# A minibinder for a Tissierellia ferritin family protein

The target was a ferritin family protein from a Tissierellia bacterium.

Target sequence: MTQTELKLLKKAILNEVEGYEFYKLAAQGTTNQETADTFMLLAREEEKHVEWLQGLLGELSDDQNVAFEMASIDMPPSPEIFRWDKIQEEDAHRALTVFSIGMQMEEASAKFYEAGEKEAENDKVKKLFNILAKWEWAHYNQFLREYEILMDMYWSEQGYAPF

Starting binder sequence: MNEEQEEILEEMLDFLDSIDDGGDPVFQVIKDSLRSIVRFLLDDVRSNGGGDDDVDEFFQRLVQFLARRVRRLAEFARDD

Predicted starting complex, target first:
């Protein structure tokens, strides 16, 4: 494992922990229980990513008690697991702010994994980063769909300029 | 109140601009994204001056979260 790969894995773990922190904050900030439950599901997904990254880091650090199996990594679940209902919040602006930040964080995570895959030399790091990029793009696209629904409702009521 | 939050977000942008990414494309992705999020929130503050106390409390937590991310990014840049 190169120093570059060590730095990438450590940053990936930190990014996933920060995603967990954001989704917990978002869940606490909404009055809609279904939206809060969805944010908590996303937080749990970030924890799963941490487990995968920590497992690979352990194996590449020559820890003989740690074996990382790429075949155990799930592909992103179907959209039906993320059940995004319409936001029924009195403050639609706050909801748009949270969703916009969440989408930007998912996009950044996907791009981080894509760039990191190109920088990595180890095949297992490359494969895990490619899988994680697909996970984050799947989350981004699902999030984007719900954001667009919310934006359409907000625009139809207000005639609001973009932002 | 909004002036204080605005200043914090502006300082974060200035600080992010001061971080040397060393031409690292992975670091640039992270830095650019965080900068975009901070700018988005700054624009939101400027557009919605004077909010409810409940909105202010959640917004303050969000600003604090972003400040932690900026600090962690700077620390990460110092660690070869």
């Amino acid at each position: 494992m190169t120093q570059t790969e060590l730095k990438l894995l450590k940053k990936a773990i930190l990014n996933e922990v920060e995603g967990y922190e954001f989704y917990k904050l978002a869940a606490q900030g909404t009055t809609n229980q279904e939206t809060a439950d969805t944010f908590m599901l996303l937080a749990r997904e970030e924890e799963k990513h941490v487990e995968w990254l920590q497992g690979l880091l352990g194996e590449l650090s020559d820890d003989q008690n740690v074996a990382f199996e790429m075949a155990s990594i799930d592909m992103p679940p179907s959209p039906e697991i993320f059940r995004w209902d319409k936001i029924q919040e009195e403050d639609a602006h706050r909801a748009l702010t949270v969703f916009s930040i969440g989408m930007q964080m998912e996009e950044a995570s996907a791009k981080f994994y894509e760039a990191g895959e190109k920088e990595a030399e180890n095949d297992k790091v490359k494969k895990l980063f490619n899988i994680l990029a697909k996970w984050e793009w799947a989350h981004y696209n699902q999030f984007l769909r719900e954001y667009e629904i919310l934006m359409d409702m907000y625009w139809s009521e207000q005639g609001y300029a973009p932002f | 109140m909004n002036e204080e939050q605005e200043e914090i977000l502006e300082e974060m942008l200035d600080f992010l601009d001061s971080i040397d990414d060393g031409g690292d494309p992975v670091f640039q992705v992270i830095k650019d994204s965080l900068r975009s999020i901070v700018r988005f929130l700054l624009d939101d503050v400027r557009s919605n001056g004077g909010g409810d106390d409940d909105v202010d409390e959640f917004f303050q937590r969000l600003v604090q979260f972003l400040a932690r991310r900026v600090r962690r990014l700077a620390e990460f840049a110092r660690d070869d």

All structures and effects on binding described here came from computed models of the complex, and none was measured.

## Trial 1: Valine in place of Leu41

Leu41, in the binder's second helix, only grazed the target's Thr97 and Ile101. Valine in its place was predicted to be tolerated, and the starting design remained the current lead. Val41 still brushed Ile101, although the binder's Asp44 and Leu62 lost some packing. So peripheral a side chain probably had little to lose by being shortened.

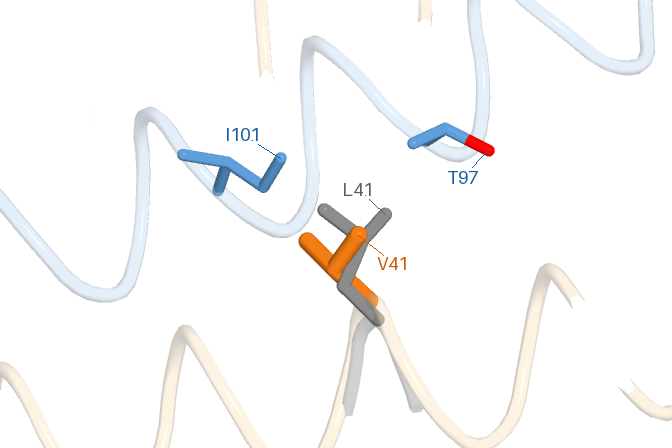
Valine in place of Leu41 beside the target's Thr97 and Ile101, with the old side chain gray, the new one orange and target residues blue. The close-ups each come from a single predicted structure, whose polar contacts are dashed; the text follows the consensus of the predictions, so the two can differ.

## Trial 2: Phenylalanine in place of Arg69

Arg69, in the binder's third helix, lay against the target's Glu18 and formed a salt bridge with it. With phenylalanine there, the modelled interaction got much weaker, and the change was dropped.

The ring packed on the target's Leu14 and Glu18 but could not pair with a charge. The binder's Arg68 took up a salt bridge with Glu18, while its Arg72 lost one with Glu21. Neither the new packing nor the substitute bridge appeared to replace a positive charge at this particular position.

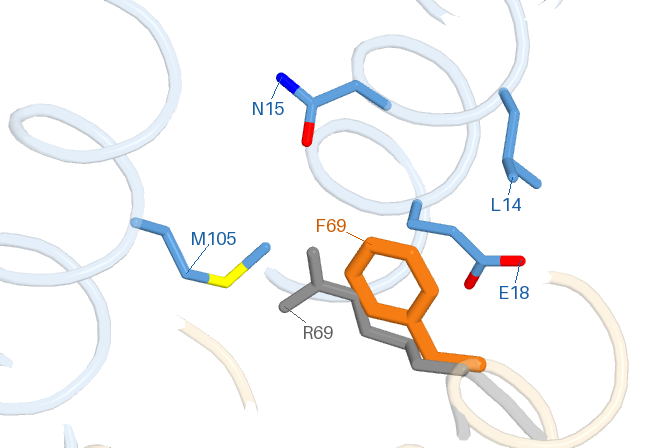
Phenylalanine in place of Arg69, with the target's Leu14, Asn15, Glu18 and Met105.

## Trial 3: Tyrosine in place of Phe40

Phe40, in the binder's second helix, rested on the target's Thr97, Ser100 and Ile101. Tyrosine left predicted binding about the same and was not adopted. It kept the contacts with Thr97 and Ser100 but no longer packed on Ile101. This partly polar surface seemed to accept either aromatic ring, with no evident use for the added hydroxyl.

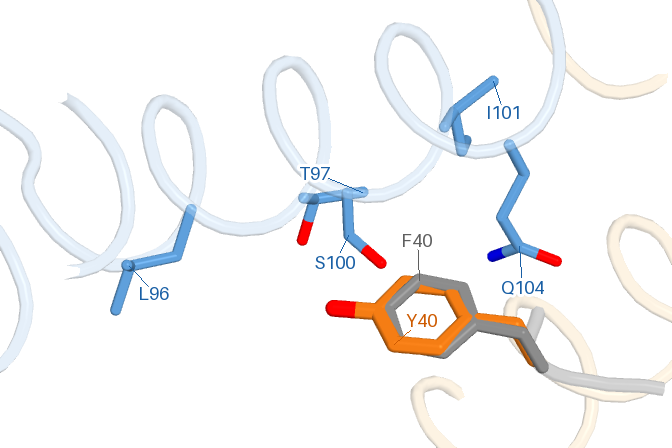
Tyrosine in place of Phe40, with the target's Leu96, Thr97, Ser100, Ile101 and Gln104.

## Trial 4: Leucine in place of Phe58

From the binder's third helix, Phe58 reached the target's Leu25, Gly29, Arg94 and Val98. Leucine was predicted to diminish binding sharply, so phenylalanine stayed.

Leu58 packed only on Arg94, and the binder's Ser36 lost its hydrogen bond to the target's Gln104. A glycine in a helix leaves a hollow that a partner's flat ring can cover. Leucine, although hydrophobic, was probably too small to span the site around Gly29.

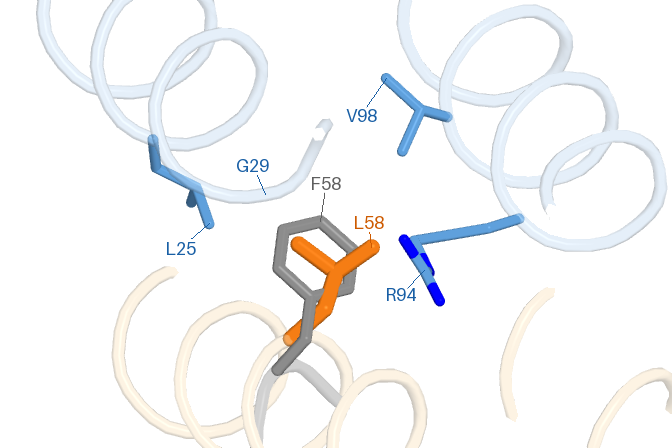
Leucine in place of Phe58, with the target's Leu25, Gly29, Arg94 and Val98.

## Trial 5: Histidine in place of Arg69

Histidine was next tried at the binder's position 69, where arginine paired with the target's Glu18. The change was predicted to be severely damaging and was discarded. No reliable binding arrangement emerged, so new contacts could not be assigned. Histidine is shorter than arginine and mostly uncharged at neutral pH, and, like phenylalanine, it presumably could not maintain the ion pair.

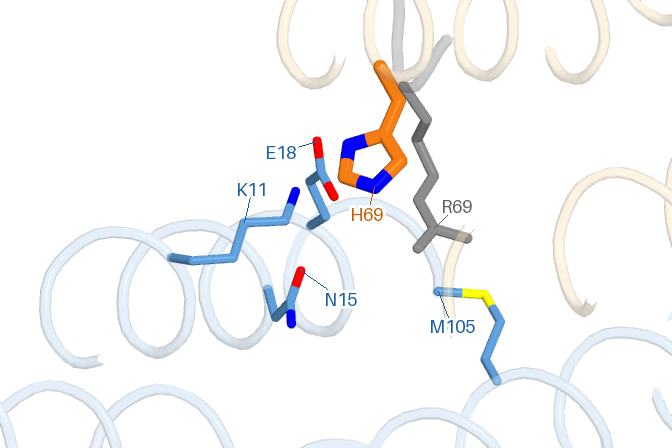
Histidine in place of Arg69, laid onto the earlier design's pose, with the target's Lys11, Asn15, Glu18 and Met105.

## Trial 6: Leucine in place of Phe65

Phe65, in the binder's third helix, sat among the target's Glu18, Glu21, Phe22 and Met105. Leucine made the modelled interaction far weaker and was not kept. The variant could not be placed on the target with confidence. Aromatic rings pack well against other rings and against methionine sulfur, and leucine may have lacked the breadth to serve both Phe22 and Met105.

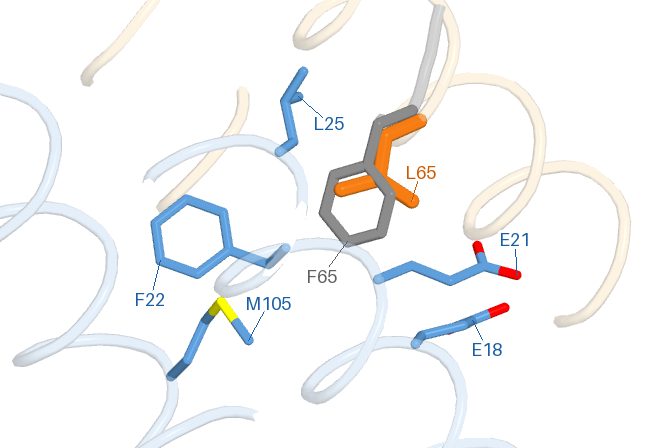
Leucine in place of Phe65, with the target's Glu18, Glu21, Phe22, Leu25 and Met105.

## Trial 7: Asparagine in place of Asp80

Asp80, the binder's last residue, lay in a loop in faint contact with the target's Lys7. Asparagine was predicted to boost binding, and this variant became the current lead.

Asn80 packed against Lys7, and the binder's Val29 gained contact with the target's Ala108. Meanwhile, the binder's Val26 lost contact with Glu119, and its Asp44 and Asn48 loosened their hold on His93. A neutral amide may have settled more easily along the lysine chain, but removing a negative charge beside lysine is not an obvious benefit, and the contacts did not fully explain the gain.

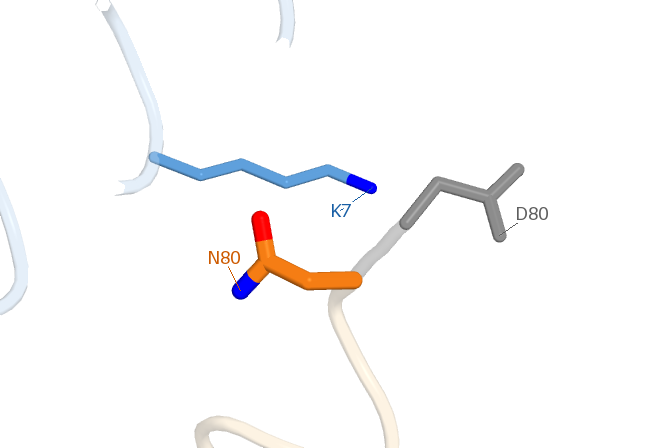
Asparagine in place of Asp80, with the target's Lys7.

## Trial 8: Methionine in place of Phe58

In the new lead, methionine replaced the binder's Phe58, the ring that had covered the target's Leu25, Gly29, Arg94 and Val98. Predicted binding fell steeply, and the lead was unchanged. The model gave no dependable placement. Methionine has length but no flat face, so this result and the one with leucine suggested that the site needed the shape of a ring as well as hydrophobicity.

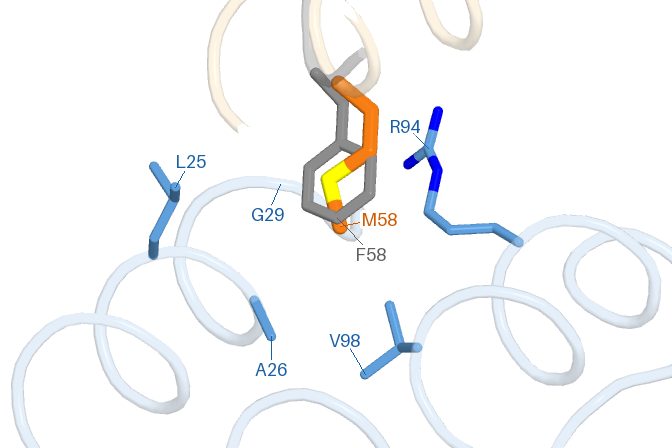
Methionine in place of Phe58, with the target's Leu25, Ala26, Gly29, Arg94 and Val98.

## Trial 9: Methionine in place of Ile37

Ile37, in the binder's second helix, packed against the target's Ile101 and Gln104. Methionine was predicted to be tolerated without a clear advantage, so isoleucine was retained.

Met37 kept those partners, reached the target's Met105 and made a backbone hydrogen bond to Gln104. The binder's Leu62, however, lost contact with Ile101. The flexible chain seemed to fit, with its gains perhaps offset by that loss.

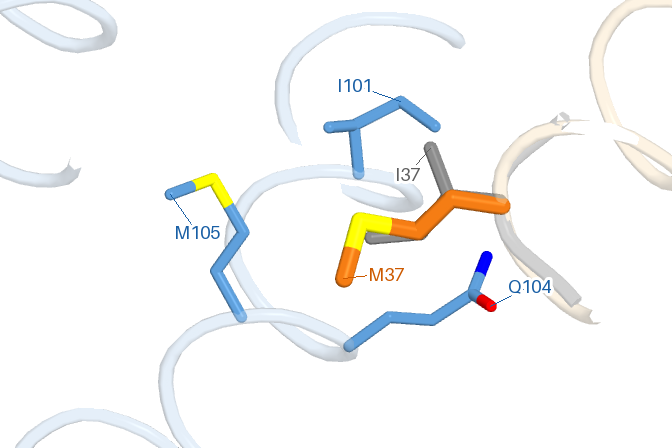
Methionine in place of Ile37, with the target's Ile101, Gln104 and Met105.

## Trial 10: Glutamate in place of Arg72

Arg72, in the binder's third helix, lay against the target's Leu14 and formed salt bridges with Glu18 and Glu21. Glutamate was predicted to be highly damaging and was rejected. The complex had no trustworthy geometry. Reversing the charge probably turned attraction to this acidic patch into repulsion.

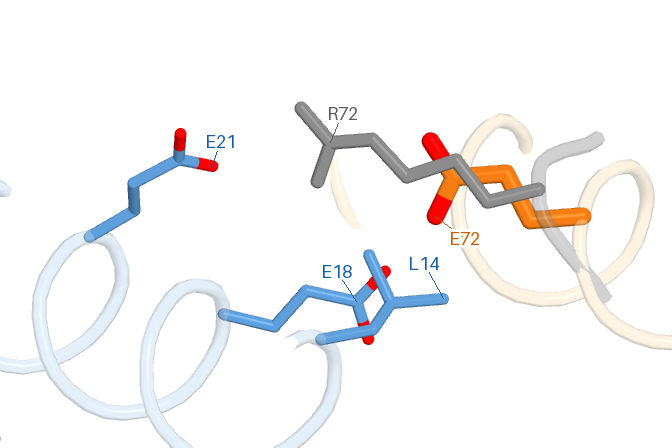
Glutamate in place of Arg72, with the target's Leu14, Glu18 and Glu21.

## Trial 11: Leucine in place of Ile37

The binder's Ile37, which touched the target's Ile101 and Gln104, was exchanged for its isomer leucine. The modelled interaction got much weaker, and the current lead stood.

Like methionine, Leu37 packed on Ile101, Gln104 and Met105. Elsewhere, the binder's Asn48 regained its hydrogen bond to His93, but Ser36 lost its bond to Gln104 and Val29 its contact with Ala108. Leucine branches farther from the backbone than isoleucine and is less adaptable than methionine, so it may have nudged the helix out of position. The contacts alone did not account for so large an effect.

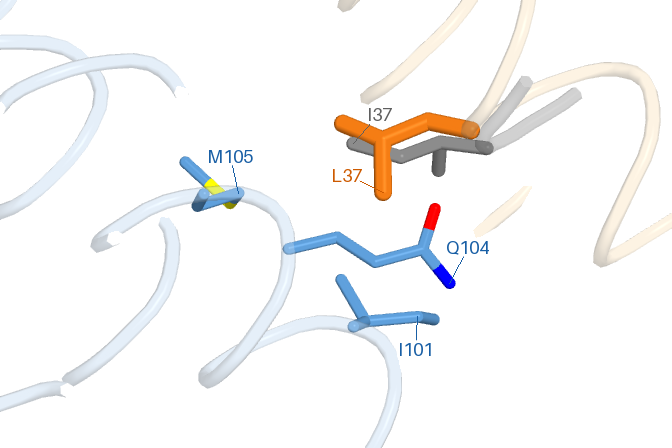
Leucine in place of Ile37, with the target's Ile101, Gln104 and Met105.

## Trial 12: Isoleucine in place of Phe65

Isoleucine was tried at the binder's position 65, where phenylalanine met the target's Glu18, Glu21, Phe22 and Met105. It was predicted to diminish binding greatly and was set aside. As with leucine, the binder's placement was uncertain. Both results pointed to a site that needed a larger, flatter group than a branched aliphatic chain.

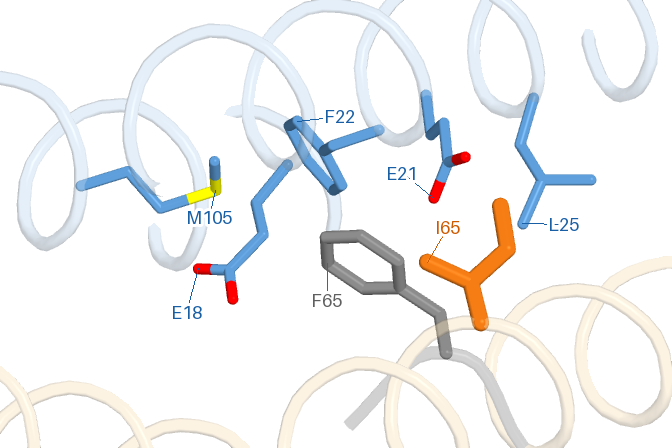
Isoleucine in place of Phe65, with the target's Glu18, Glu21, Phe22, Leu25 and Met105.

## Trial 13: Glycine in place of Val26

Val26, near the start of the binder's second helix, packed on the target's Leu8, Phe112 and Ala115. Glycine was predicted to be advantageous, and the variant, which also carried Asn80, became the current lead.

Gly26 only skimmed Phe112 and Ala115, but one helical turn away the binder's Ile30 gained contacts with the target's Asn15 and Ala108. Removing the valine side chain may have let this end of the helix sit closer, suggesting that a residue can touch the target while holding its neighbors back.

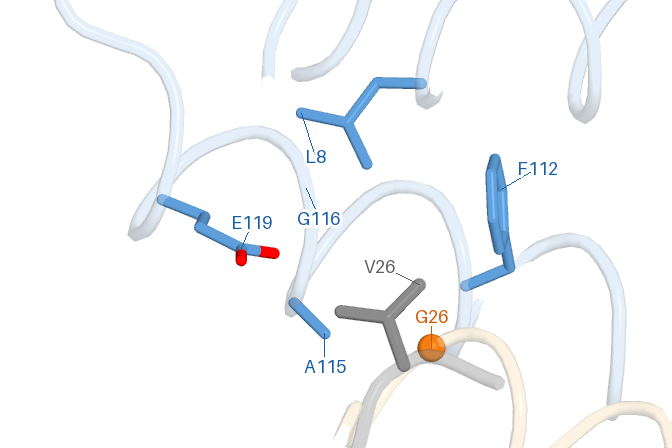
Glycine in place of Val26, with the target's Leu8, Phe112, Ala115, Gly116 and Glu119.

## Trial 14: Arginine in place of Leu73

Leu73, in the binder's third helix, made only marginal contact with the target's Lys11. With arginine, the modelled interaction became far weaker, and leucine was kept.

Arg73 formed a hydrogen bond to the target's Asn15 and a salt bridge with Glu18, but it also brought positive charge close to Lys11. The binder shifted, and its Val29 moved from the target's Ala108 and Lys111 to Gln104. Repulsion and displacement probably outweighed the new polar bonds.

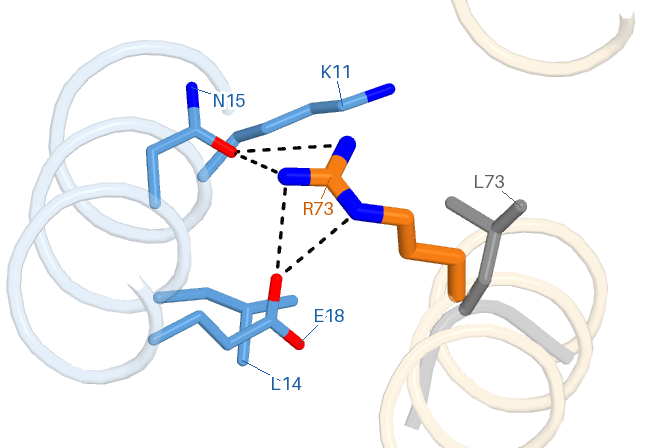
Arginine in place of Leu73, with the target's Lys11, Leu14, Asn15 and Glu18.

## Trial 15: Arginine in place of Ile37

Arginine replaced the binder's Ile37, which lay against the target's Ile101 and Gln104. This was predicted to be very damaging and was not carried forward. No convincing bound arrangement was found. A site that had distinguished even between hydrophobic shapes was presumably ill suited to a long, charged chain with no acidic partner at hand.

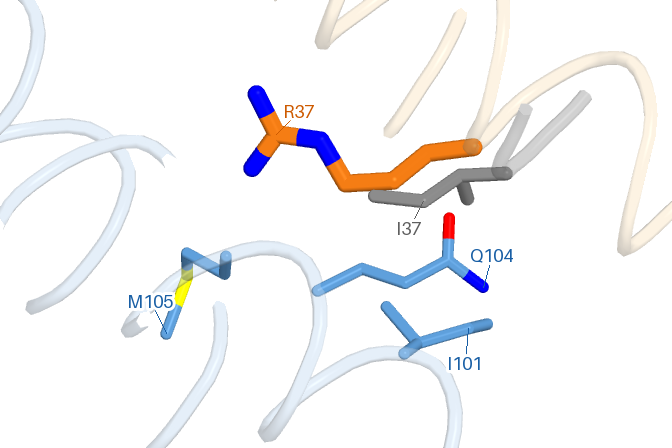
Arginine in place of Ile37, with the target's Ile101, Gln104 and Met105.

## Trial 16: Glutamate in place of Arg72, with Gly26 present

The binder's Arg72 still touched the target's Leu14 and bridged Glu18 and Glu21 when glutamate was tried in the lead carrying Gly26. Once more it was predicted to diminish binding severely, and it was dropped. The placement was again unreliable, so the gain at position 26 apparently could not offset a charge reversal at the acidic patch.

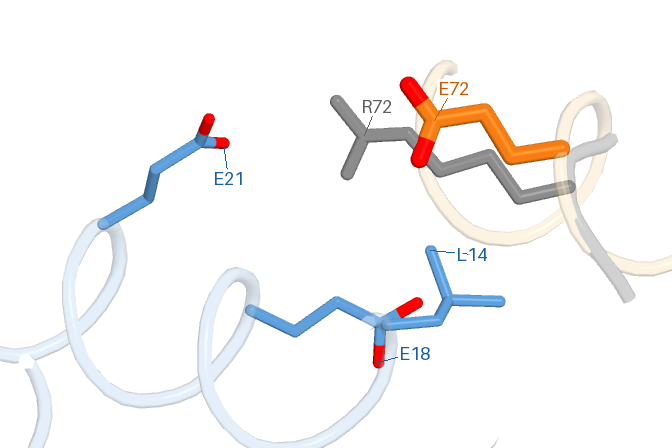
Glutamate in place of Arg72, with the target's Leu14, Glu18 and Glu21.

## Trial 17: Alanine in place of Phe40

Alanine replaced the binder's Phe40, removing the ring that covered the target's Thr97, Ser100 and Ile101. The modelled interaction weakened greatly, leaving the current lead in place.

Ala40 made no consistent contact, and the binder's Asp44 lost its hydrogen bond to the target's His93. New polar links, from the binder's Asp56 to Arg94 and from its Arg61 to Gln28, did not appear to make up for the lost packing.

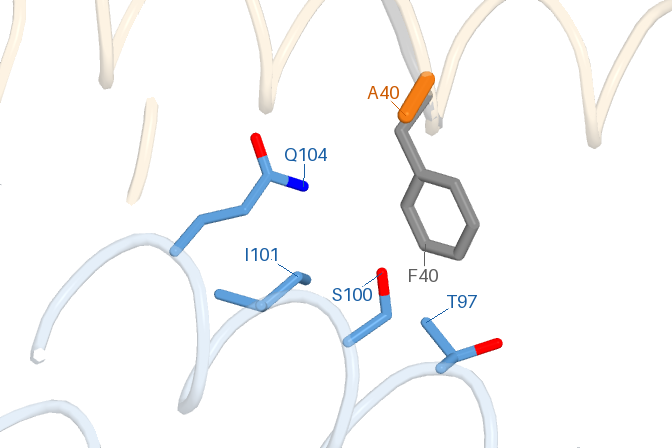
Alanine in place of Phe40, with the target's Thr97, Ser100, Ile101 and Gln104.

## Trial 18: Valine in place of Phe40

Valine was then put at the binder's position 40, opposite the target's Thr97, Ser100 and Ile101. It too was predicted to be strongly damaging and was not adopted.

Val40 merely grazed Ser100 and Gln104. The binder's Arg61 again bonded to Gln28, but Ser36 lost its hydrogen bond to Gln104 and Ile30 its contact with Asn15. Since tyrosine had been tolerated and both small residues had not, the position seemed to need the reach and area of a ring.

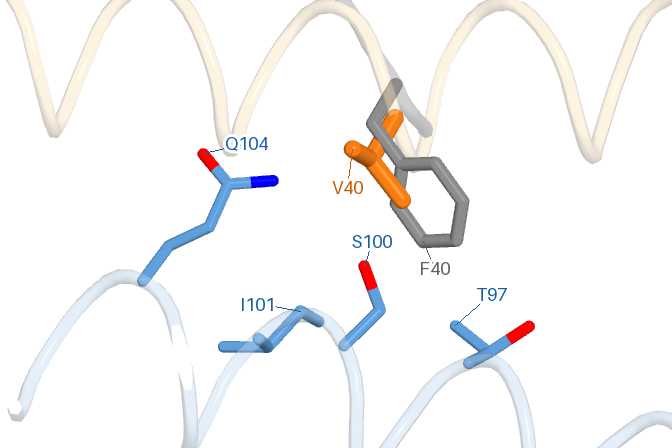
Valine in place of Phe40, with the target's Thr97, Ser100, Ile101 and Gln104.

## The final design

The best design was the lead from trial 13, with glycine in place of Val26 and asparagine in place of Asp80. It was predicted to bind far better than the starting design, and its interface was modelled with confidence.

Final binder sequence: MNEEQEEILEEMLDFLDSIDDGGDPGFQVIKDSLRSIVRFLLDDVRSNGGGDDDVDEFFQRLVQFLARRVRRLAEFARDN

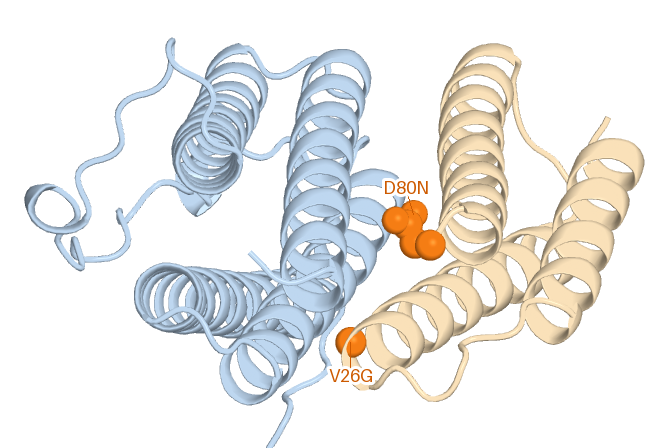
The final complex, with the target pale blue, the binder pale orange and the changed positions shown as orange spheres.

## What this target wants from a binder

The predictions favored two helices laid against the target's helical face and anchored by aromatic rings. The binder's Phe58 covered the site around Gly29, Phe65 met Phe22 and Met105, and phenylalanine or tyrosine at position 40 lay over Thr97 and Ser100. Every non-aromatic replacement tried at these positions greatly diminished predicted binding. At position 37, against the target's Ile101 and Gln104, the models accepted isoleucine or methionine but not leucine or arginine.

They also favored arginine at binder positions 69 and 72, facing the target's acidic Glu18 and Glu21. At the margins they preferred glycine to valine at position 26, which seemed to give Ile30 better access to the target, and asparagine to aspartate at position 80. Position 41 took leucine or valine.

On these predictions, a design should avoid shrinking the aromatic anchors, removing or reversing the charges that face the acidic patch, and adding positive charge at position 73 beside the target's Lys11.